The target is a galectin from Channa argus.

Target sequence: MLKTTFRAGQTLTIGGVPTLKAEDFSVNICTDDNNIALHVNPRFQYHDDKKKVVFNSCQGGSWEQEIREGEFPFFHGTEFKIVIKFNGKDFVVTFSDGTNVVFLNRIGLEEYPFINIHGDCSITSFNIV

Starting nanobody binder, numbered sequentially along the chain: QVQLQESGGGLVQAGGSLRLSCAASGSISDIVFMGWYRQAPGKEREQVAGILYDGFTHYADSVKGRFTISRDNDTVYLQMNSLKPEDTAVYYCAALVYTEGGRLSPEKYWGQGTQVTVSS

Backbone model:
């Protein structure tokens, strides 16, 4: 868990490489493990999901309504970029192929103190501007 | 509004090269992504290559090693080498853009397309 404040108006760009046997990984913008404003979860294989990106939020430990839009521009062993613009009211998530998803800031805070990256990937770059 | 203008298409023999250009103009605040797409007769439009605002590039498997995308300010280029007849298509430029005084969400704009024909 990275203690790095992400504020409205900023853009976060994460570069990473999924491991050769990766099943899934996630990028999380949160206040703690039970309160996640944005969960971006590329799933190569996870339960019944195959090559799906799942978006959600979590409040008080309870997961909310999933969004499952877009393509799956991730490949084992190949570098990716995830670009997250925080607008205050929402997050705009753009992937390496230019596809994007708009996800509402359901928690509604203007800043989040933690960025959490879990699962089967190595991080190659991390930049907030 | 935003306009995209492609150029550089034409007729070329197999094994040859072409360079496409696409200039974005208008009320642009930021360009998040620019990309090249193509559509052959009777087929769906497919992404060929893309470039993010920070210079990170993405290619379709069918063109890796032959095509190179690059960007200079609001102009994106596609260098196409070792062209094959199956590369024959209308090539479109697209950009994901935040407009000046516009919405908080970016919008996607498309060019008119430029024909590339590769003879065998």
């Amino acid at each position: 868990m990275l203690k790095t404040t992400f504020r409205a108006g900023q853009t976060l760009t994460i570069g990473g490489v999924p491991t050769l046997k990766a099943e899934d990984f996630s990028v999380n913008i949160c206040t703690d493990d039970n309160n996640i404003a944005l969960h971006v979860n590329p799933r190569f294989q996870y339960h019944d999901d195959k090559k799906k990106v799942v978006f959600n939020s979590c409040q008080g430990g309870s997961w909310e309504q999933e969004i499952r839009e877009g393509e799956f521009p991730f490949f084992h062993g190949t570098e990716f970029k995830i670009v997250i613009k925080f607008n205050g009211k929402d997050f705009v998530v753009t992937f390496s192929d230019g596809t994007n998803v708009v996800f509402l800031n359901r928690i509604g805070l203007e800043e989040y103190p933690f960025i959490n990256i879990h699962g089967d990937c190595s991080i190659t770059s991390f930049n907030i501007v | 509004q935003v306009q995209l203008q492609e150029s550089g298409g034409g007729l070329v023999q197999a094994g040859g090269s072409l360079r496409l250009s696409c200039a974005a103009s208008g009320s642009i605040s930021d360009i998040v992504f620019m990309g090249w797409y193509r559509q052959a007769p009777g087929k769906e439009r497919e992404q060929v290559a893309g470039i993010l605002y920070d210079g990170f590039t993405h290619y379709a498997d069918s063109v890796k090693g032959r095509f190179t995308i690059s960007r200079d300010n609001d102009t994106v280029y596609l260098q196409m080498n070792s062209l094959k007849p199956e590369d024959t298509a209308v090539y479109y430029c697209a950009a994901l853009v935040y407009t000046e005084g516009g919405r908080l969400s970016p919008e996607k704009y498309w060019g008119q397309g430029t024909q590339v024909t590769v003879s065998s």

All structures here are computed, so every effect on binding is a prediction rather than a measurement.

## Mutant 1: F56W

Q: Would F56W, in the binder's CDR2, be predicted to mature the affinity of the starting design?

A: No, it sharply erodes predicted affinity. F56 lies against the target's E79, F80, K81 and S96. Tryptophan still reaches E79, K81 and S96 but loses F80, and the binder's H58 also comes away from the target's S96. Both side chains are aromatic, so the likely difficulty is shape: the larger indole may not settle where the phenyl ring does. F56 stays.

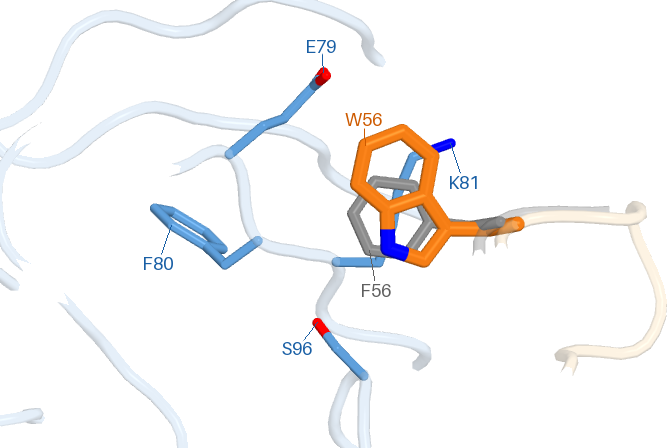
F56W beside the target's E79, F80, K81 and S96, with the old side chain in gray, the new one in orange and target residues in blue. Here and below, any dashes link polar atoms that lie close in one sampled model; the text counts only contacts that most of the models share.

## Mutant 2: L96D

Q: Would the L96D mutant, edited in CDR3, be preferred over the starting design for engaging the target?

A: No, the starting design is predicted to bind far better. The binder's L96 rests against the target's N100, and aspartate turns that contact into a hydrogen bond. Elsewhere, the binder's Y98 gains contact with the target's K85, while its L104 no longer nestles against the target's N87. A new hydrogen bond need not be a net gain: a carboxylate is costly to strip of water, and that cost may outweigh the bond at a site that accommodates leucine. L96 stays.

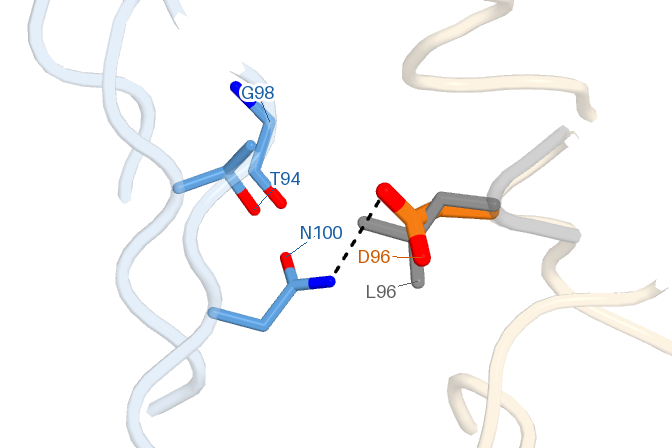
L96D with the target's T94, G98 and N100.

## Mutant 3: Y53T

Q: What is the predicted impact of Y53T, in CDR2, on the binder's strength?

A: Predicted binding strength is essentially unaffected. Y53 hydrogen-bonds to the target's T13 and leans on V83, whereas the much shorter threonine makes no lasting contact with the target. The contacts do not explain why this loss costs so little. With nothing gained, Y53 is kept.

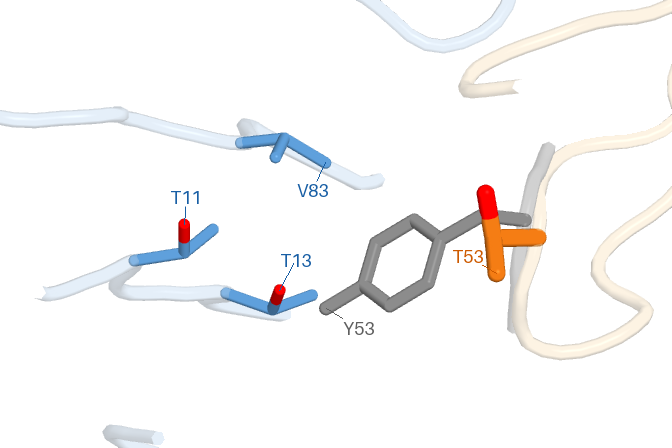
Y53T with the target's T11, T13 and V83.

## Mutant 4: L52W

Q: Would L52W, in CDR2, count as an affinity-maturing edit in the model?

A: No, predicted affinity falls steeply. L52 sits against the target's K81, a residue that also forms a salt bridge with the binder's D54 and touches its F56. The tryptophan mutant yields no reliable bound structure, so its contacts cannot be read. A plausible inference is that a large, rigid ring crowds this closely shared patch. L52 stays.

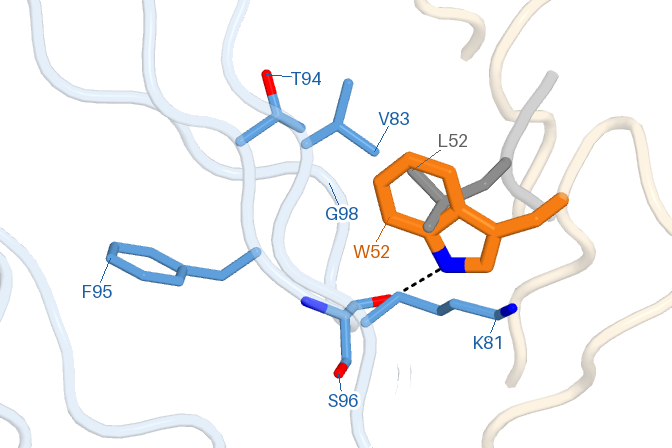
L52W with the target's K81, V83, T94, F95, S96 and G98.

## Mutant 5: L52F+L96T

Q: Would L52F+L96T, spanning CDR2 and CDR3, be preferred over the best design so far for engaging the target?

A: No, the best design so far, still the starting one, is expected to bind much better. Its L52 meets the target's K81 and its L96 meets N100, but the mutant cannot be placed on the target with confidence. Phenylalanine may crowd position 52, as suspected for tryptophan, and threonine leaves position 96 shorter and more polar. Because the edits come together, neither can be singled out. Both leucines stay.

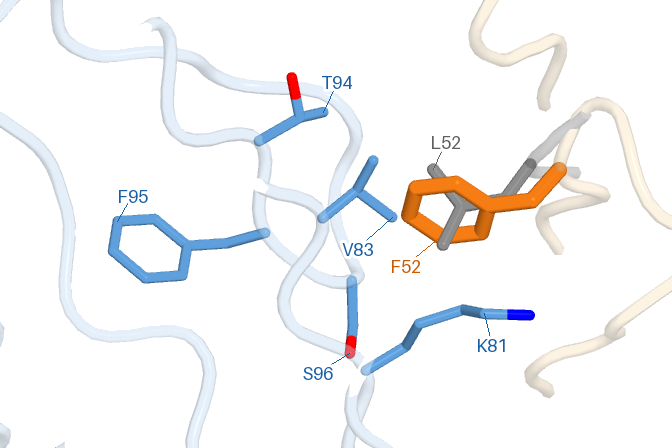
The L52F edit with the target's K81, V83, T94, F95 and S96.

## Mutant 6: L104I

Q: How is L104I, in CDR3, expected to affect binding strength?

A: Predicted binding strength stays about level. L104 touches the target's N87 and hydrogen-bonds to it through the backbone. Isoleucine keeps the touch without the bond, and the binder's H58 loses contact with the target's S96. The isomers have the same size and similar hydrophobicity, which may be what matters most here. L104 is retained.

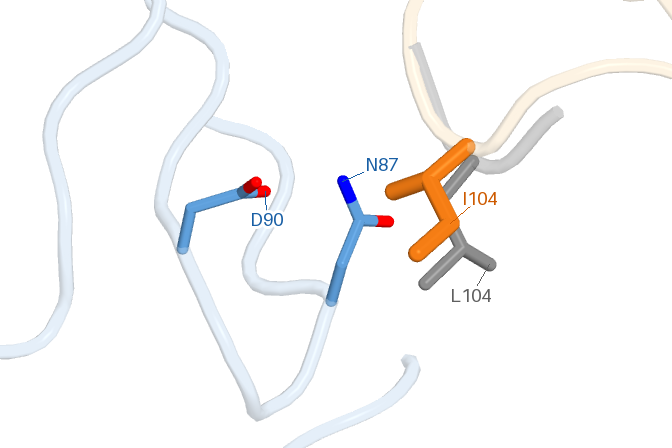
L104I with the target's N87 and D90.

## Mutant 7: T99V

Q: Would T99V, in CDR3, be considered an affinity-maturing edit?

A: Yes, it matures predicted affinity. Neither threonine nor valine is in steady contact with the target, and the only difference at the interface is that the binder's H58 leaves the target's S96, so the contacts do not account for the gain. Replacing a hydroxyl with a methyl group might favor a useful shape of the CDR3 loop, but that is conjecture. T99V is carried forward into the best design so far.

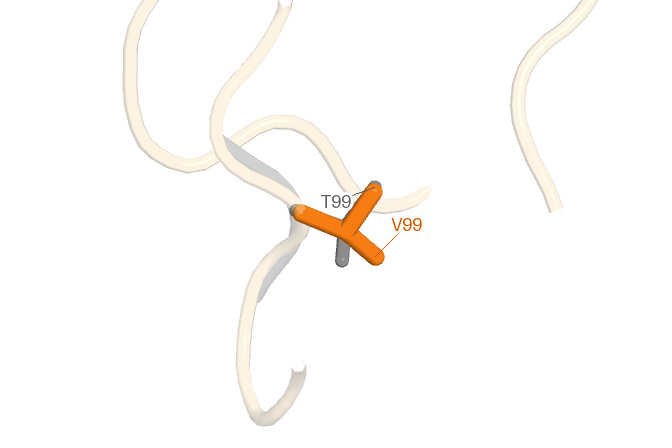
T99V, with no target residue near enough to be drawn.

## Mutant 8: F33W+H58R

Q: Would F33W+H58R, spanning CDR1 and CDR2, be preferred over the best design so far for engaging the target?

A: Yes, it is predicted to bind better. F33 lies against the target's D97 and G98. Tryptophan keeps those contacts and adds a hydrogen bond to the backbone of the target's S96, something its indole NH can offer and a phenyl ring cannot. At position 58, histidine's contact with the target's D97 gives way to a hydrogen bond from arginine to S96. The binder's L52 also gains contact with the target's V83.

Both new side chains supply donors to the same target loop, which plausibly secures it, though their separate shares of the gain are unknown. Both edits are carried forward.

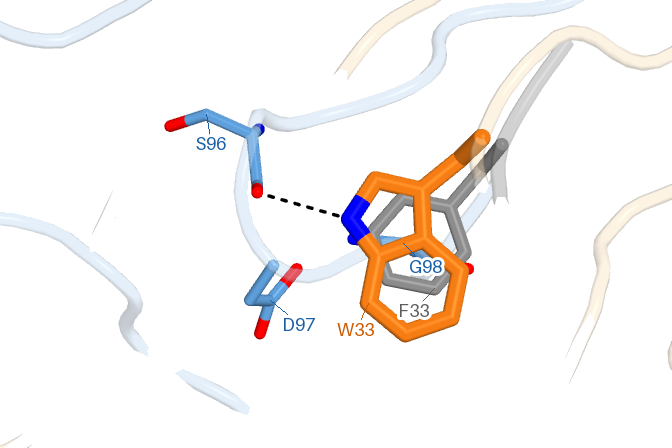
The F33W edit with the target's S96, D97 and G98.

## Mutant 9: W33Y

Q: What does the model predict W33Y, in CDR1, will do to binding strength?

A: Predicted binding strength decreases greatly. Tyrosine still covers the target's D97 and G98 but lacks tryptophan's hydrogen bond to the S96 backbone. The losses spread: the binder's framework residue Q47 gives up its hydrogen bond to the target's D97 backbone, R58 its bond to S96, and L52 its contact with V83.

Tyrosine can donate a hydrogen bond too, but from the tip of a differently shaped ring. The placement of the indole NH therefore seems important, and it may help hold the surrounding contacts in register. W33 stays.

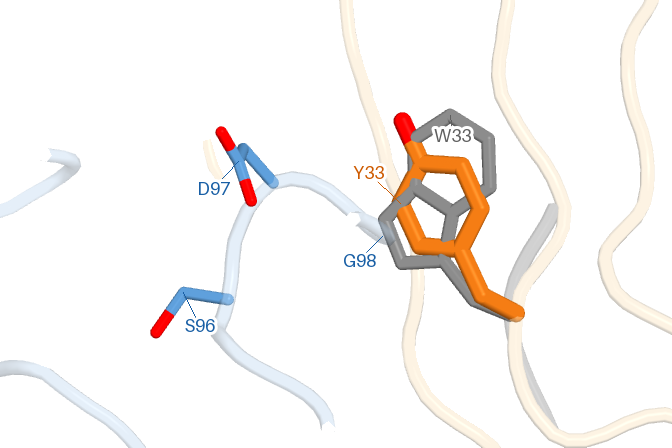
W33Y with the target's S96, D97 and G98.

## Mutant 10: Y53S

Q: Would Y53S, in CDR2, be expected to mature affinity?

A: No, it erodes predicted affinity. Serine gives up tyrosine's hydrogen bond to the target's T13 and its contact with V83, while the binder's R58 picks up the target's D97. Threonine lost the same contacts in the starting design at little cost, so that loss alone is an incomplete explanation. Threonine's extra methyl group and branching may help support the loop, or the intervening edits may have made Y53 more valuable. Y53 stays.

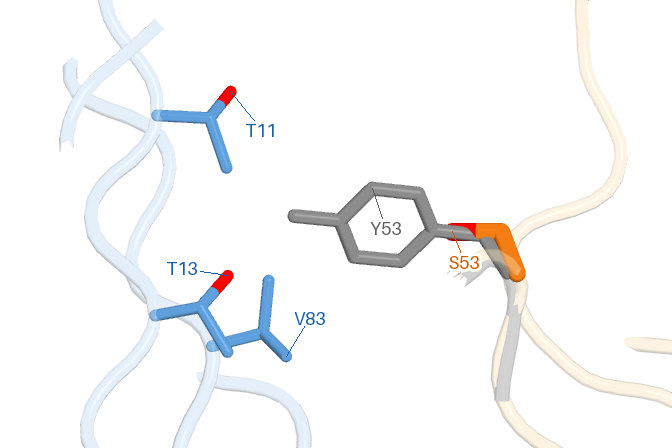
Y53S with the target's T11, T13 and V83.

## Mutant 11: P106H

Q: Would the P106H mutant, edited in CDR3, be preferred over the best design so far for engaging the target?

A: No, the best design so far binds far better in the model. P106 rests on the target's V92, and histidine leaves that residue for V102. The binder's L96 gains contact with the target's G98, but its L104 loses its close fit against N87. A polar, flat imidazole is probably a poor partner for the nonpolar surface at V92, and CDR3 appears to shift in response. P106 is kept.

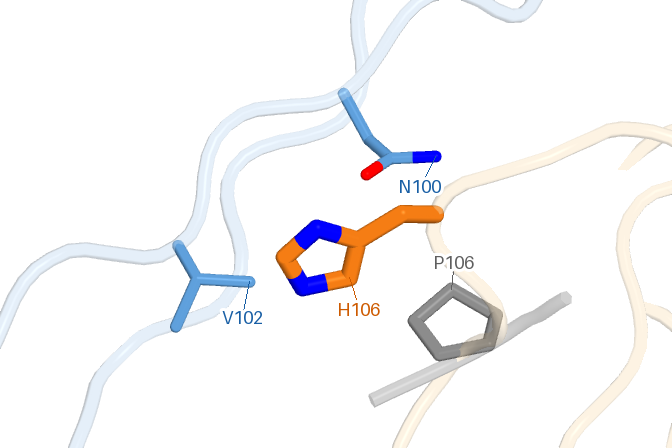
P106H with the target's N100 and V102, the old binder laid onto the new pose.

## Mutant 12: P106I

Q: What is the expected impact of P106I, in CDR3, on binding strength?

A: Predicted binding strength increases. Isoleucine keeps proline's contact with the target's V92 and extends to N100. Other CDR3 residues also engage: the binder's L96 meets the target's G98, Y98 meets V92 and R103 meets D90, although L104 loses its backbone hydrogen bond to N87.

Proline's rigid ring is evidently not required. Set beside histidine, the result suggests that this position suits an aliphatic side chain that stays on V92 while covering more of the target's strands. P106I is carried forward.

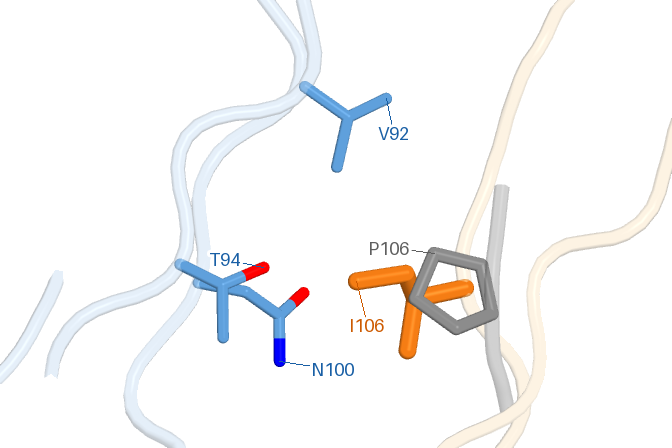
P106I with the target's V92, T94 and N100.

## Mutant 13: F56N+L96A

Q: Would F56N+L96A, spanning CDR2 and CDR3, be predicted to mature affinity?

A: No, modelled affinity drops sharply. In the best design so far, F56 spans the target's E79, F80, K81 and S96, and the binder's L96 touches the target's G98. The mutant gives no dependable bound arrangement. Both edits remove hydrophobic bulk from the interface, a likely cause, but the damage cannot be divided between them. Neither is kept.

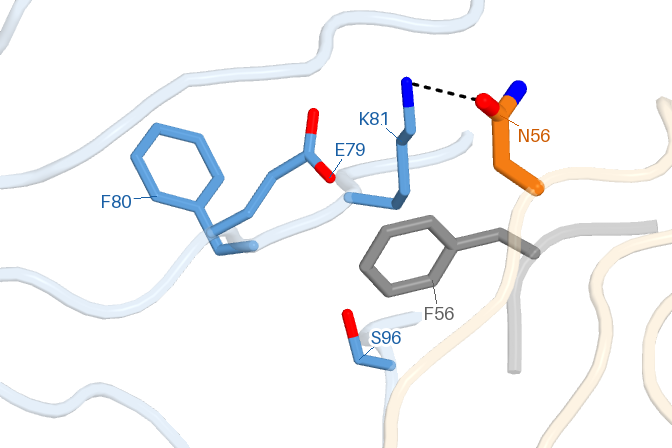
The F56N edit with the target's E79, F80, K81 and S96.

## Mutant 14: F56W

Q: Would F56W, now made alongside W33, R58, V99 and I106, be preferred over the best design so far for engaging the target?

A: No, the version with phenylalanine is predicted to bind better. As in the starting design, tryptophan keeps the target's E79, K81 and S96 but loses F80. This time no other contact is lost, and the penalty is clear but smaller. The same pattern in both backgrounds supports the inference that phenylalanine fits this site more closely. F56 stays.

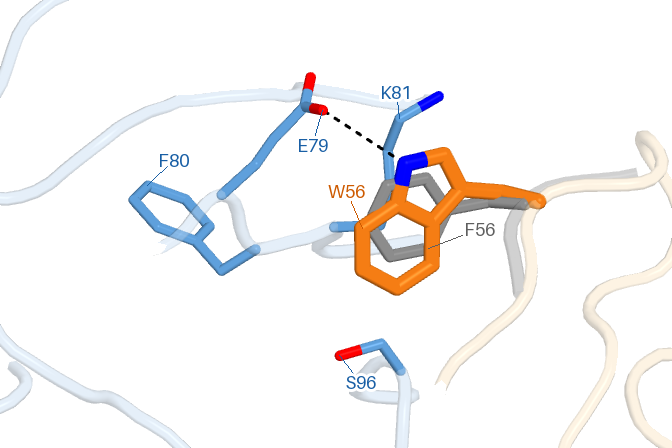
F56W with the target's E79, F80, K81 and S96.

## Mutant 15: Y98L

Q: How does Y98L, in CDR3, affect the computed binding strength?

A: Computed binding strength decreases. Leucine touches the target's K85 and V92, just as tyrosine does. The binder's R58 gains the target's D97 and its L104 gains D90, while its V32 comes away from T94. These exchanges do not clearly explain the decline, though a broad aromatic face may cover the lysine chain and the valine better than leucine can. Y98 stays.

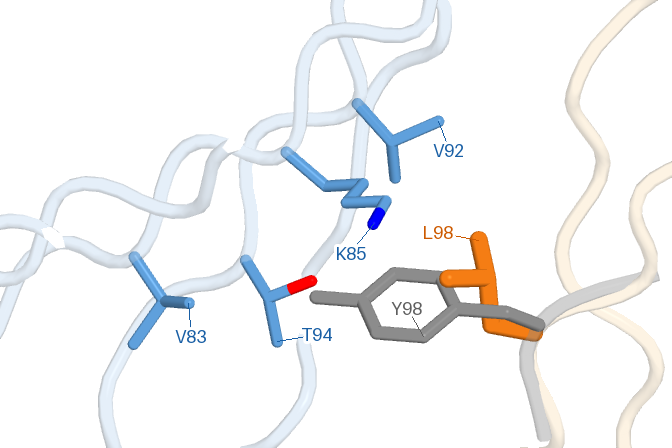
Y98L with the target's V83, K85, V92 and T94.

## What the target wants

The best design overall is mutant 12, which carries F33W+H58R+T99V+P106I. It is predicted to bind far better than the starting design, and its interface is modelled with confidence.

Final sequence: QVQLQESGGGLVQAGGSLRLSCAASGSISDIVWMGWYRQAPGKEREQVAGILYDGFTRYADSVKGRFTISRDNDTVYLQMNSLKPEDTAVYYCAALVYVEGGRLSIEKYWGQGTQVTVSS

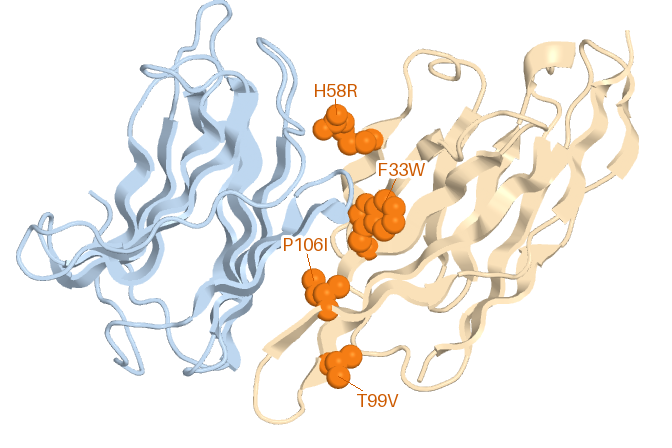
The whole final complex, with the target in pale blue, the binder in pale orange and the side chains that differ from the start as orange spheres.

The predictions favor a binder that lays nonpolar side chains across the target's strands and hydrogen-bonds to the backbone of its S96–D97 loop. At that loop they favor tryptophan at binder position 33, supported by Q47. R58 accompanies them, lying against the target's F75 and S96 in the final model, though its own contribution is not isolated.

Around the target's K81, the favored CDR2 has leucine at 52, phenylalanine at 56 and the salt bridge from D54, which is never varied. Tyrosine at 53 reaches the target's T13 and V83, although threonine is tolerated in the starting design.

In CDR3, the predictions favor leucine at 96, and tyrosine at 98 and isoleucine at 106 over the target's V92. Position 104 accepts leucine or isoleucine where tested, R103 forms a salt bridge with the target's D90 in the final model, and valine is preferred at 99 without a direct contact.

The predictions argue against tryptophan at binder position 52 or 56, aspartate at 96, histidine at 106, tyrosine at 33, serine at 53 and leucine at 98, as well as the pairs L52F+L96T and F56N+L96A. Extra bulk or a new hydrogen bond appears to help only where it fits the contacts already in place.